User: The target is an antibiotic biosynthesis monooxygenase from Chlorobiales.

Target sequence: MIIRLVKMSFQPQESTRFLSLYKQVHPKILSFPGCVSVELLHEVHDEHAYTTYSLWQNNDALEAYRQSDFFKATWTEVRKMLRSKTLAISYRKVEI

Starting nanobody, numbered sequentially: QVQLVESGGGLVQAGGSLRLSCAASGSTSDILRMGWYRQAPGKQRELVAAIRSDGAIYYADSVKGRFTLSRDNAKNTVYLQMNSLKPEDTAVYYCNVIADSQYWGQGTQVTVSS

A model of the two together, with the target as the first chain:
Amino acid sequence: MIIRLVKMSFQPQESTRFLSLYKQVHPKILSFPGCVSVELLHEVHDEHAYTTYSLWQNNDALEAYRQSDFFKATWTEVRKMLRSKTLAISYRKVEI
Amino acid sequence: QVQLVESGGGLVQAGGSLRLSCAASGSTSDILRMGWYRQAPGKQRELVAAIRSDGAIYYADSVKGRFTLSRDNAKNTVYLQMNSLKPEDTAVYYCNVIADSQYWGQGTQVTVSS
Repeated sequence: MIIRLVKMSFQPQESTRFLSLYKQVHPKILSFPGCVSVELLHEVHDEHAYTTYSLWQNNDALEAYRQSDFFKATWTEVRKMLRSKTLAISYRKVEI
Repeated sequence: QVQLVESGGGLVQAGGSLRLSCAASGSTSDILRMGWYRQAPGKQRELVAAIRSDGAIYYADSVKGRFTLSRDNAKNTVYLQMNSLKPEDTAVYYCNVIADSQYWGQGTQVTVSS
């Protein structure tokens, strides 16, 4: 199981546009092979910062999504809405 | 709105087989993916198998070669044929449909005794 977080900081005028785009693409991301879940998180102290929290069965599934034409097209549009570089990190859960 | 009806769970001995079915009804014209998740006690829910609307099928590595997912398009029904069952396959199995939203079945228990 791979946890993928992508933190995005939006220009103030673009946040609503991003939310509309996310609503359209969310089911399509979920339809990718090996996608377990996708959630959108709003940062508590930054009105225009959002994080996608996604779970993937393995790294190959996540990488296949990231290399898809769908991802590349979506990211081309999202990139125009950002005010700063994204932070994207993959994790494995520590079982203690 | 999509409604899901699951069936086919139960108790079986290791090496045995079970067949799960999930029938989708309601607004089914825009289904993007149908499949099965499972959740064992104390573990996270995991994707077992899924079929996309374009016919592509995914299997978790732990079930490849033992489980077969199929779809009856006329009935909007997916079947999970589970062969060579192991105790590690014991879980609640949930039907999952991706369309305008994500839809879940109520879950069906599969128990594989050693």

Advisor: Every structure and binding outcome here is a computed prediction, and none has been measured.

User: Is binding lost with Ile98Glu, in the nanobody's CDR3? The starting design has no reliable pose, so Ile98 has no known partners.

Advisor: Yes, predicted binding declines. This design, with a charge replacing a hydrophobic side chain, also lacks a reliable pose, so contacts cannot explain the drop. The starting design remains the current lead.

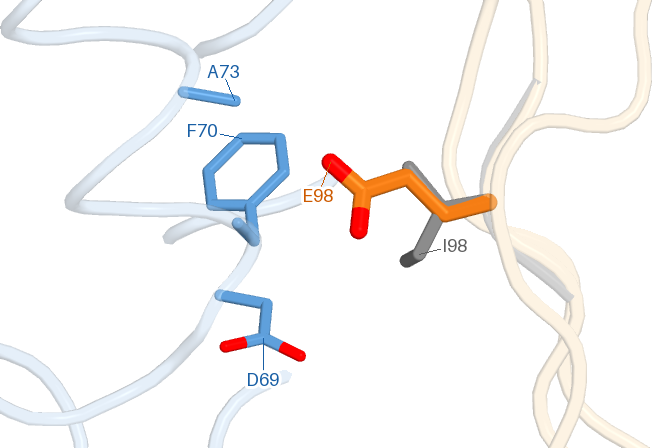
Ile98Glu near target Asp69, Phe70 and Ala73, with the old binder overlaid on the new pose, the old side chain gray, the new one orange and target residues blue. These views use one predicted model apiece and draw its polar contacts as dashes; the discussion ignores those that don't recur across predictions.

User: Would you expect Ile98Asp, a shorter acid at that position, to destabilise the complex?

Advisor: Yes, the complex is likely destabilised, and its pose is still uncertain. Both acids fare worse than isoleucine, which suggests that negative charge is unwelcome here.

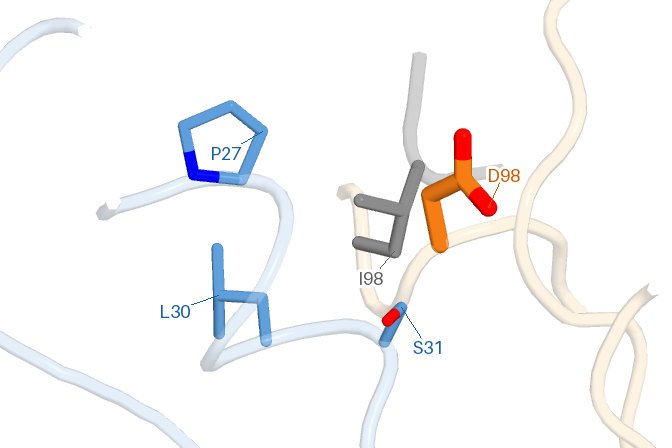
Ile98Asp with target Pro27, Leu30 and Ser31.

User: Would Ala56Thr + Gln102Glu, in CDR2 and CDR3, be preferred over the current lead? Neither original residue has a contact we can trust.

Advisor: No, neither design is predicted to bind better. Adding a hydroxyl and an acid leaves the pose unresolved, and neither mutation is kept.

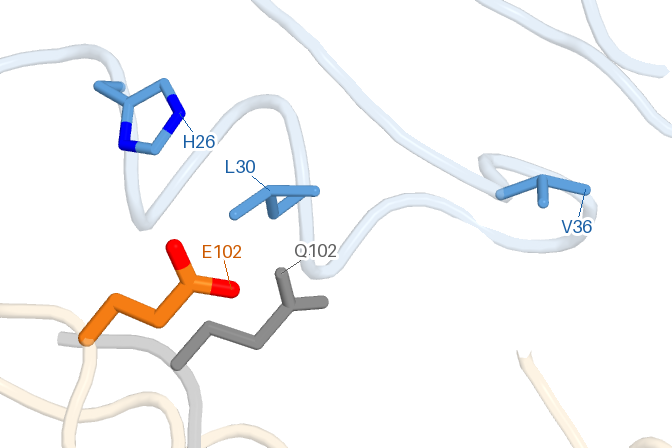
Gln102Glu with target His26, Leu30 and Val36.

User: Is Tyr58Gln, in CDR2, a tighter or a looser binder? The tyrosine's partners are likewise unknown.

Advisor: Tighter, by prediction, and a credible pose appears. Gln58 hydrogen-bonds to the backbone of Gly34 and Cys35 in a target loop. Its flexible amide can probably reach backbone groups that a rigid aromatic ring cannot. This design becomes the current lead.

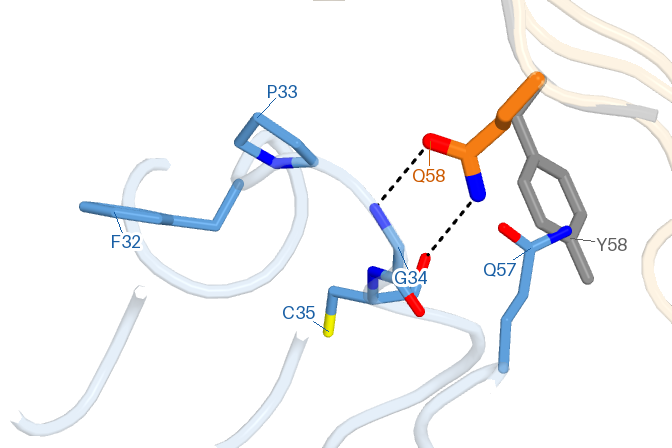
Tyr58Gln with target Pro33, Gly34, Cys35 and Gln57, the old binder overlaid on the new pose.

User: In that pose, CDR2's Arg52 hydrogen-bonds to the backbone of target Ser31 and lies against target Pro33. Before I order Arg52Tyr, does it hurt binding?

Advisor: Yes, predicted binding suffers badly, and the pose becomes unreliable. Tyrosine probably cannot reproduce the way arginine bends along the proline while offering a hydrogen bond from its tip.

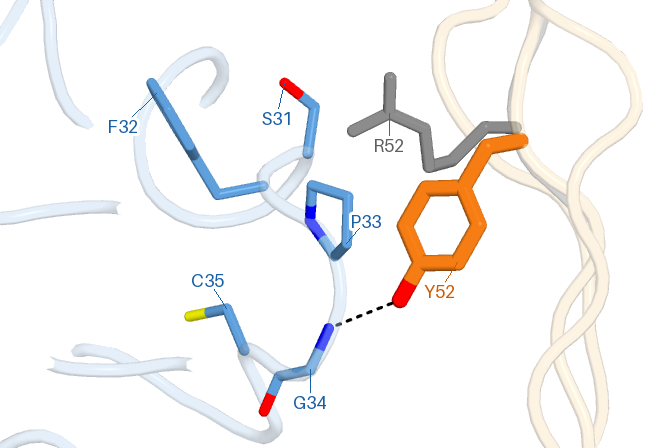
Arg52Tyr with target Ser31, Phe32 and Pro33.

User: CDR1's Arg33 hydrogen-bonds to the backbone of target Leu30 and Cys35 and touches Ser31, while our Gln58 bonds to Gly34 and Cys35. Is binding lost with Arg33Gly + Gln58Ser?

Advisor: Yes, predicted binding falls sharply, with no dependable pose. Glycine has no side chain and serine is probably too short to reach the target backbone, though the blame cannot be divided between them.

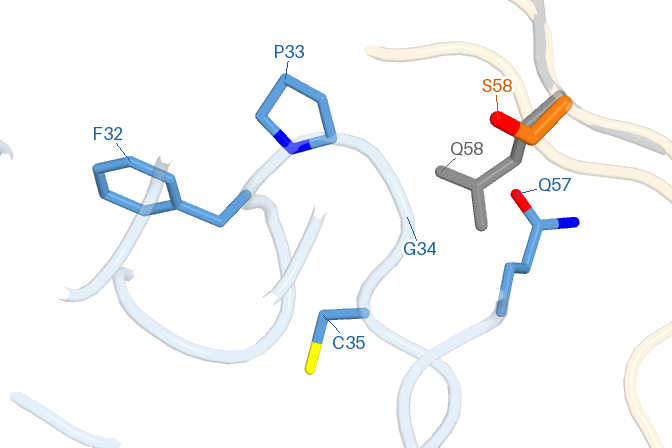
Gln58Ser with target Gly34, Cys35 and Gln57, the variant overlaid on the earlier pose.

User: CDR1's Leu32 rests on Pro27, Lys28 and Ser31 of a target helix, and CDR3's Gln102 touches target Leu30. Would you expect Leu32Phe + Gln102Pro to destabilise the complex?

Advisor: Yes, it is likely to be strongly destabilised, and no convincing pose remains. The phenyl ring may crowd the helix, or proline may distort CDR3; either could be responsible.

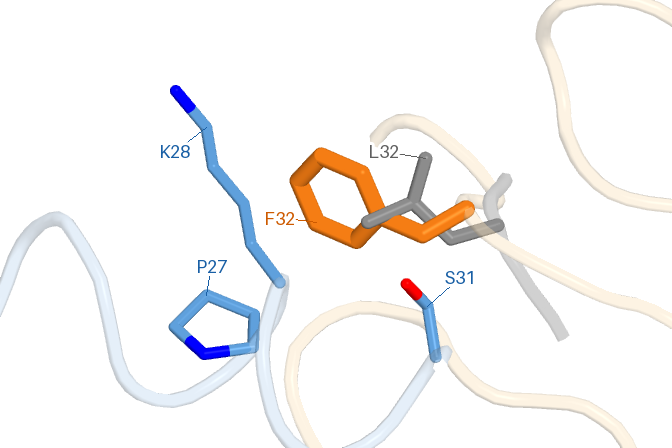
Leu32Phe with target Pro27, Lys28 and Ser31.

User: Would Leu32Phe + Arg52His be preferred over the current lead? That changes both the leucine on the helix and the arginine on target Ser31 and Pro33.

Advisor: No, the current lead is predicted to bind far better, and the variant cannot be placed reliably. Histidine lacks arginine's reach, but phenylalanine appears in both of these poor designs, so neither mutation's effect is isolated.

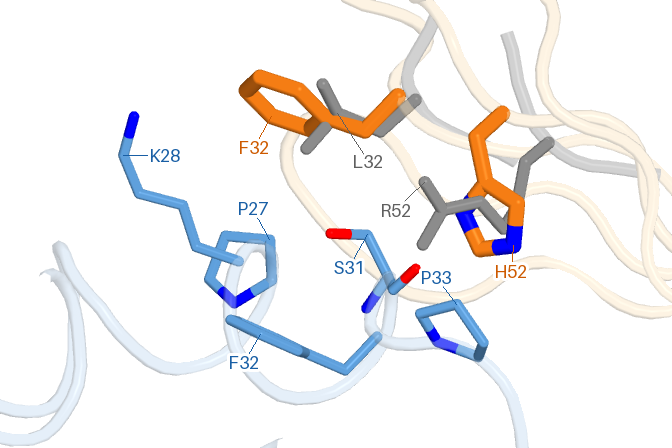
Leu32Phe + Arg52His with target Pro27, Lys28, Ser31 and Pro33.

User: The current lead's Ile98 sits against target Pro27 and Leu30. Is Ile98Pro tighter or looser?

Advisor: Much looser in the prediction, with no settled pose. Proline is nonpolar, but it restricts the backbone and removes an amide hydrogen, which may stop CDR3 from fitting this hydrophobic patch.

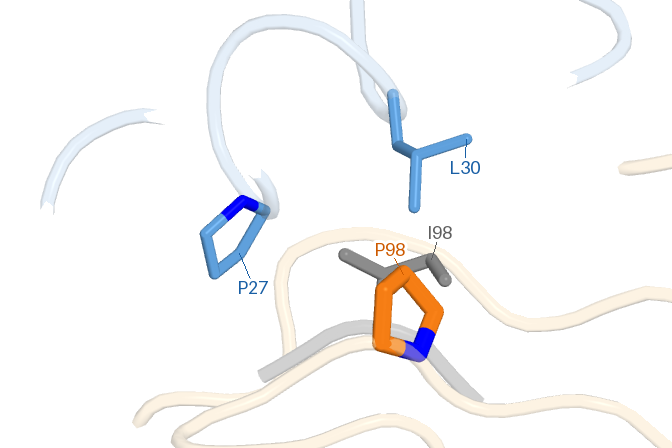
Ile98Pro with target Pro27 and Leu30, the variant overlaid on the earlier pose.

User: Before Leu32Trp goes on the order sheet, does it hurt binding? It replaces only the leucine touching target Pro27, Lys28 and Ser31.

Advisor: Yes, modelled binding suffers severely, and the pose is no longer trustworthy. The large, flat indole probably fits the helix surface less well than leucine's compact, branched side chain.

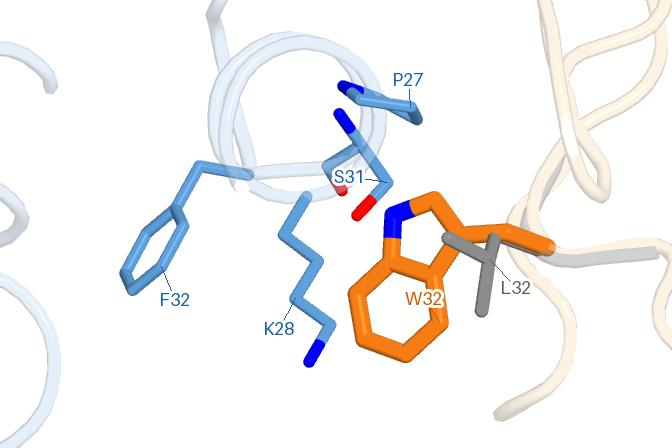
Leu32Trp with target Pro27, Lys28, Ser31 and Phe32, the variant overlaid on the earlier pose.

User: CDR2's Ile57 makes no lasting target contact, and CDR3's Ser101 only grazes target Pro27. Is binding lost with Ile57Thr + Ser101Arg?

Advisor: No, predicted binding improves. Thr57 still has no stable partner and Arg101 only brushes Pro27, but the nanobody's Ile98 now also touches target Ser31. CDR3 may settle better against the helix, though neither mutation can be credited alone. Both enter the current lead.

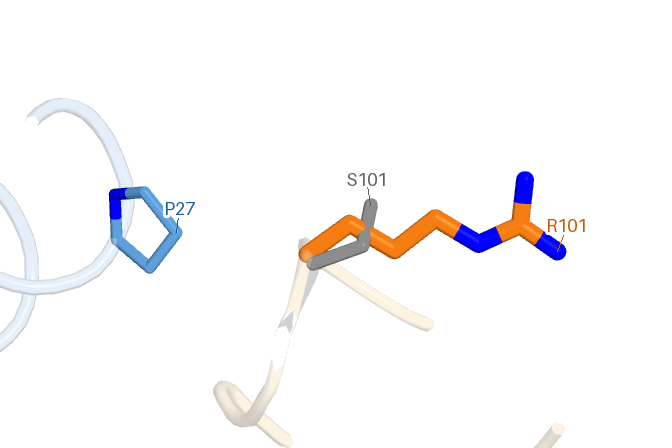
Ser101Arg with target Pro27.

User: Would you expect Leu32His to destabilise the complex? Our leucine still contacts target Pro27, Lys28 and Ser31.

Advisor: Yes, a large destabilisation is predicted, leaving the pose uncertain. Histidine is much smaller than tryptophan, so bulk alone is an unlikely explanation. Every ring tried here accompanies a steep drop, suggesting a preference for leucine's aliphatic shape.

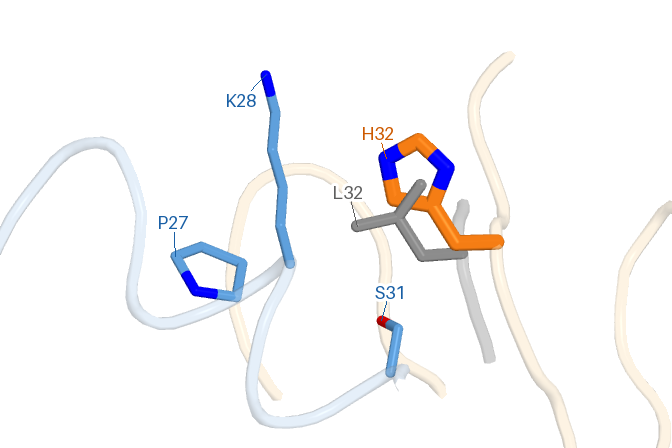
Leu32His with target Pro27, Lys28 and Ser31.

User: Our Arg33 bonds to the backbone of target Leu30 and Cys35 and touches Ser31, while Ile98 covers Pro27, Leu30 and Ser31. Would Arg33Tyr + Ile98Leu be preferred?

Advisor: No, the current lead is predicted to bind better. The nanobody adopts a different pose, with Tyr33 against target Phe32 and Pro33, and Leu98 touching only Ser31. Losing arginine's hydrogen bonds plausibly drives the shift, but leucine's different branching could contribute.

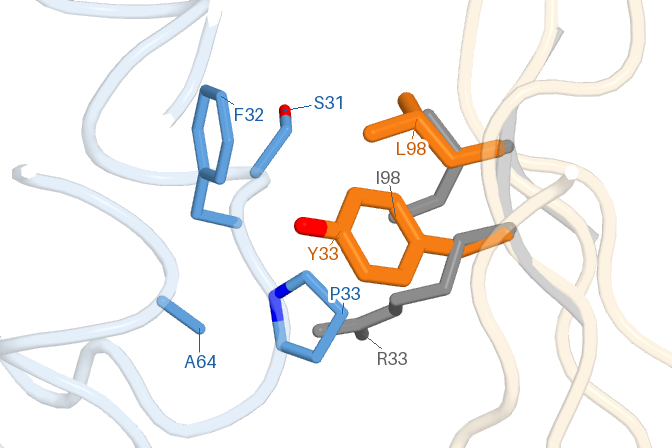
Arg33Tyr + Ile98Leu with target Ser31, Phe32, Pro33 and Ala64, the old binder overlaid on the new pose.

User: In the current lead, Arg52 just rests on target Pro33. Is Arg52Tyr tighter or looser in this background?

Advisor: Far looser, according to the model, and without a reliable pose. Arginine matters even when its hydrogen bond to Ser31 is absent, so its flexible shape or its charge may be what counts.

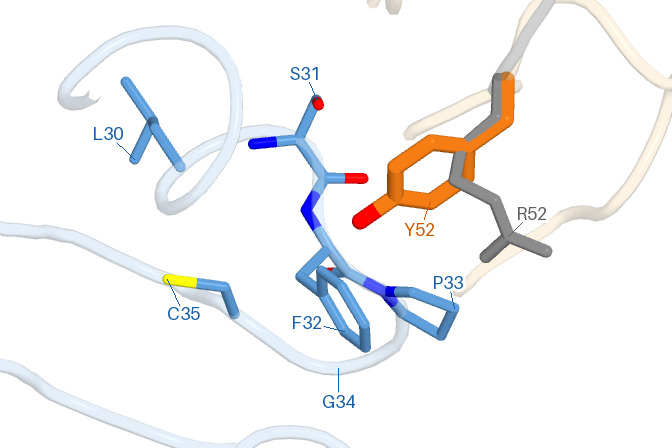
Arg52Tyr with target Ser31, Phe32 and Pro33, the variant overlaid on the earlier pose.

User: CDR2's Ala56 has no consistent target contact. Before I order Ala56Ser, does it hurt binding?

Advisor: No, it is predicted to help, and it joins the current lead. Ser56 has no consistent contact either, so the interface does not explain the gain. The hydroxyl might influence the shape of CDR2.

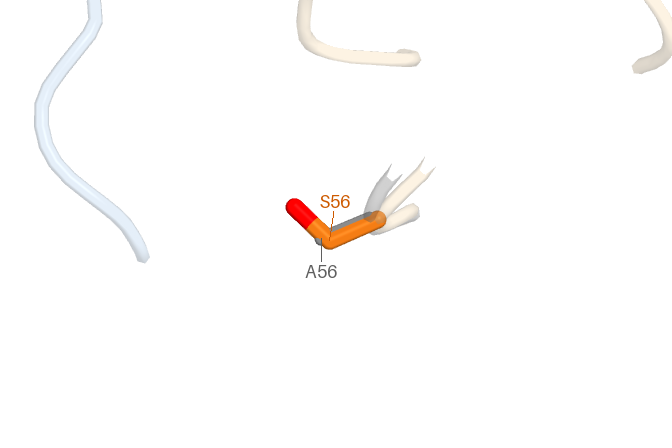
Ala56Ser, with no target residue close enough to be drawn.

User: With Ser56 in place, Arg52 still lies against target Pro33. Is binding lost with Arg52Tyr now?

Advisor: Yes, predicted binding declines steeply. Tyr52 does touch target Ser31, Phe32 and Pro33, and our Gln58 gains contact with Pro33. However, our Arg33 leaves Ser31, Gln58 loses its hydrogen bond to Cys35, and Tyr59 loses its backbone bond to target Gln57. The ring seems to make its contacts at its neighbours' expense, which could also explain the earlier tyrosine designs.

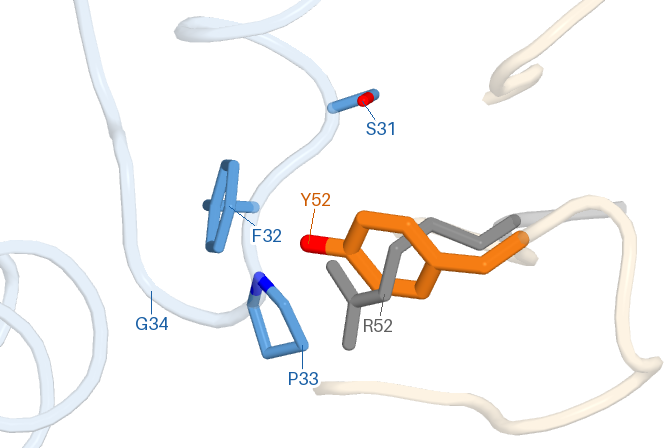
Arg52Tyr with target Ser31, Phe32, Pro33 and Gly34.

User: Our Ile98 touches target Pro27, Leu30 and Ser31. Would you expect Ile98Val to destabilise the complex?

Advisor: No, the complex is likely stabilised, and valine is kept. Val98 gives up Ser31 but retains Pro27 and Leu30, while our Arg33 gains packing against target Leu30 and our Gln102 reaches target His26. Valine preserves isoleucine's branching with one carbon fewer, perhaps letting its neighbours move closer.

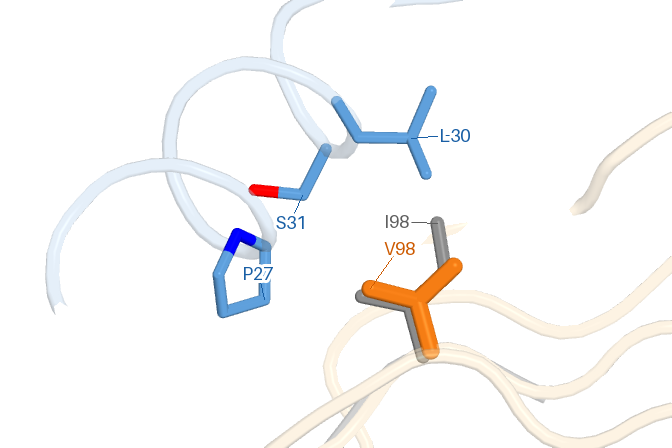
Ile98Val with target Pro27, Leu30 and Ser31.

User: Which design is best overall, and what does this target want from a binder?

Advisor: The best carries Ala56Ser + Ile57Thr + Tyr58Gln + Ile98Val + Ser101Arg. It is predicted to bind far better than the starting design, with a confidently modelled interface.

Final sequence: QVQLVESGGGLVQAGGSLRLSCAASGSTSDILRMGWYRQAPGKQRELVAAIRSDGSTQYADSVKGRFTLSRDNAKNTVYLQMNSLKPEDTAVYYCNVVADRQYWGQGTQVTVSS

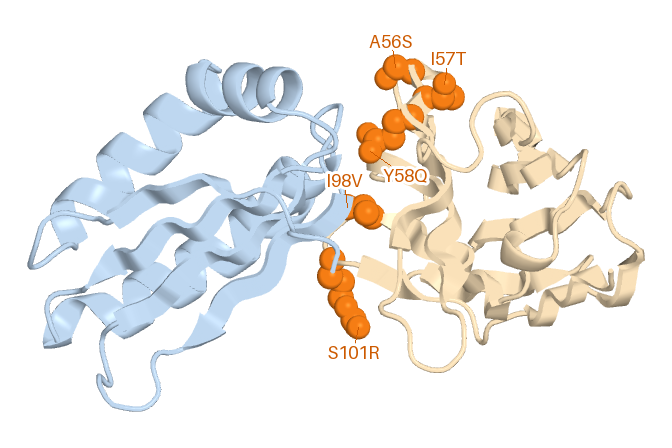
The whole final complex, with the target pale blue, the binder pale orange and side chains that differ from the start as orange spheres.

The predictions favor compact aliphatic side chains against the target helix: the nanobody's Leu32 on Pro27, Lys28 and Ser31, and its Val98 on Pro27 and Leu30. Its Gln102 lies alongside, on His26 and Leu30.

At the helix end and the following loop, they favor long, flexible polar side chains. The nanobody's Arg33 hydrogen-bonds to the backbone of Leu30 and Cys35, its Gln58 does so to Gly34 and Cys35, and its Arg52 rests on Pro33. Framework Tyr37 and Leu47 meet target Val36, and Tyr59 makes a backbone hydrogen bond to target Gln57, though these three were never varied. Ser56 and the Thr57 and Arg101 pair are also favored, despite little direct contact.

The predictions argue against rings at nanobody positions 32 and 52, tyrosine at 58, and acids or proline at 98. Replacing Arg33 also looks risky, although it was only changed alongside other mutations. Above all, they favor side chains that fit the helix while preserving the hydrogen bonds to the target's backbone.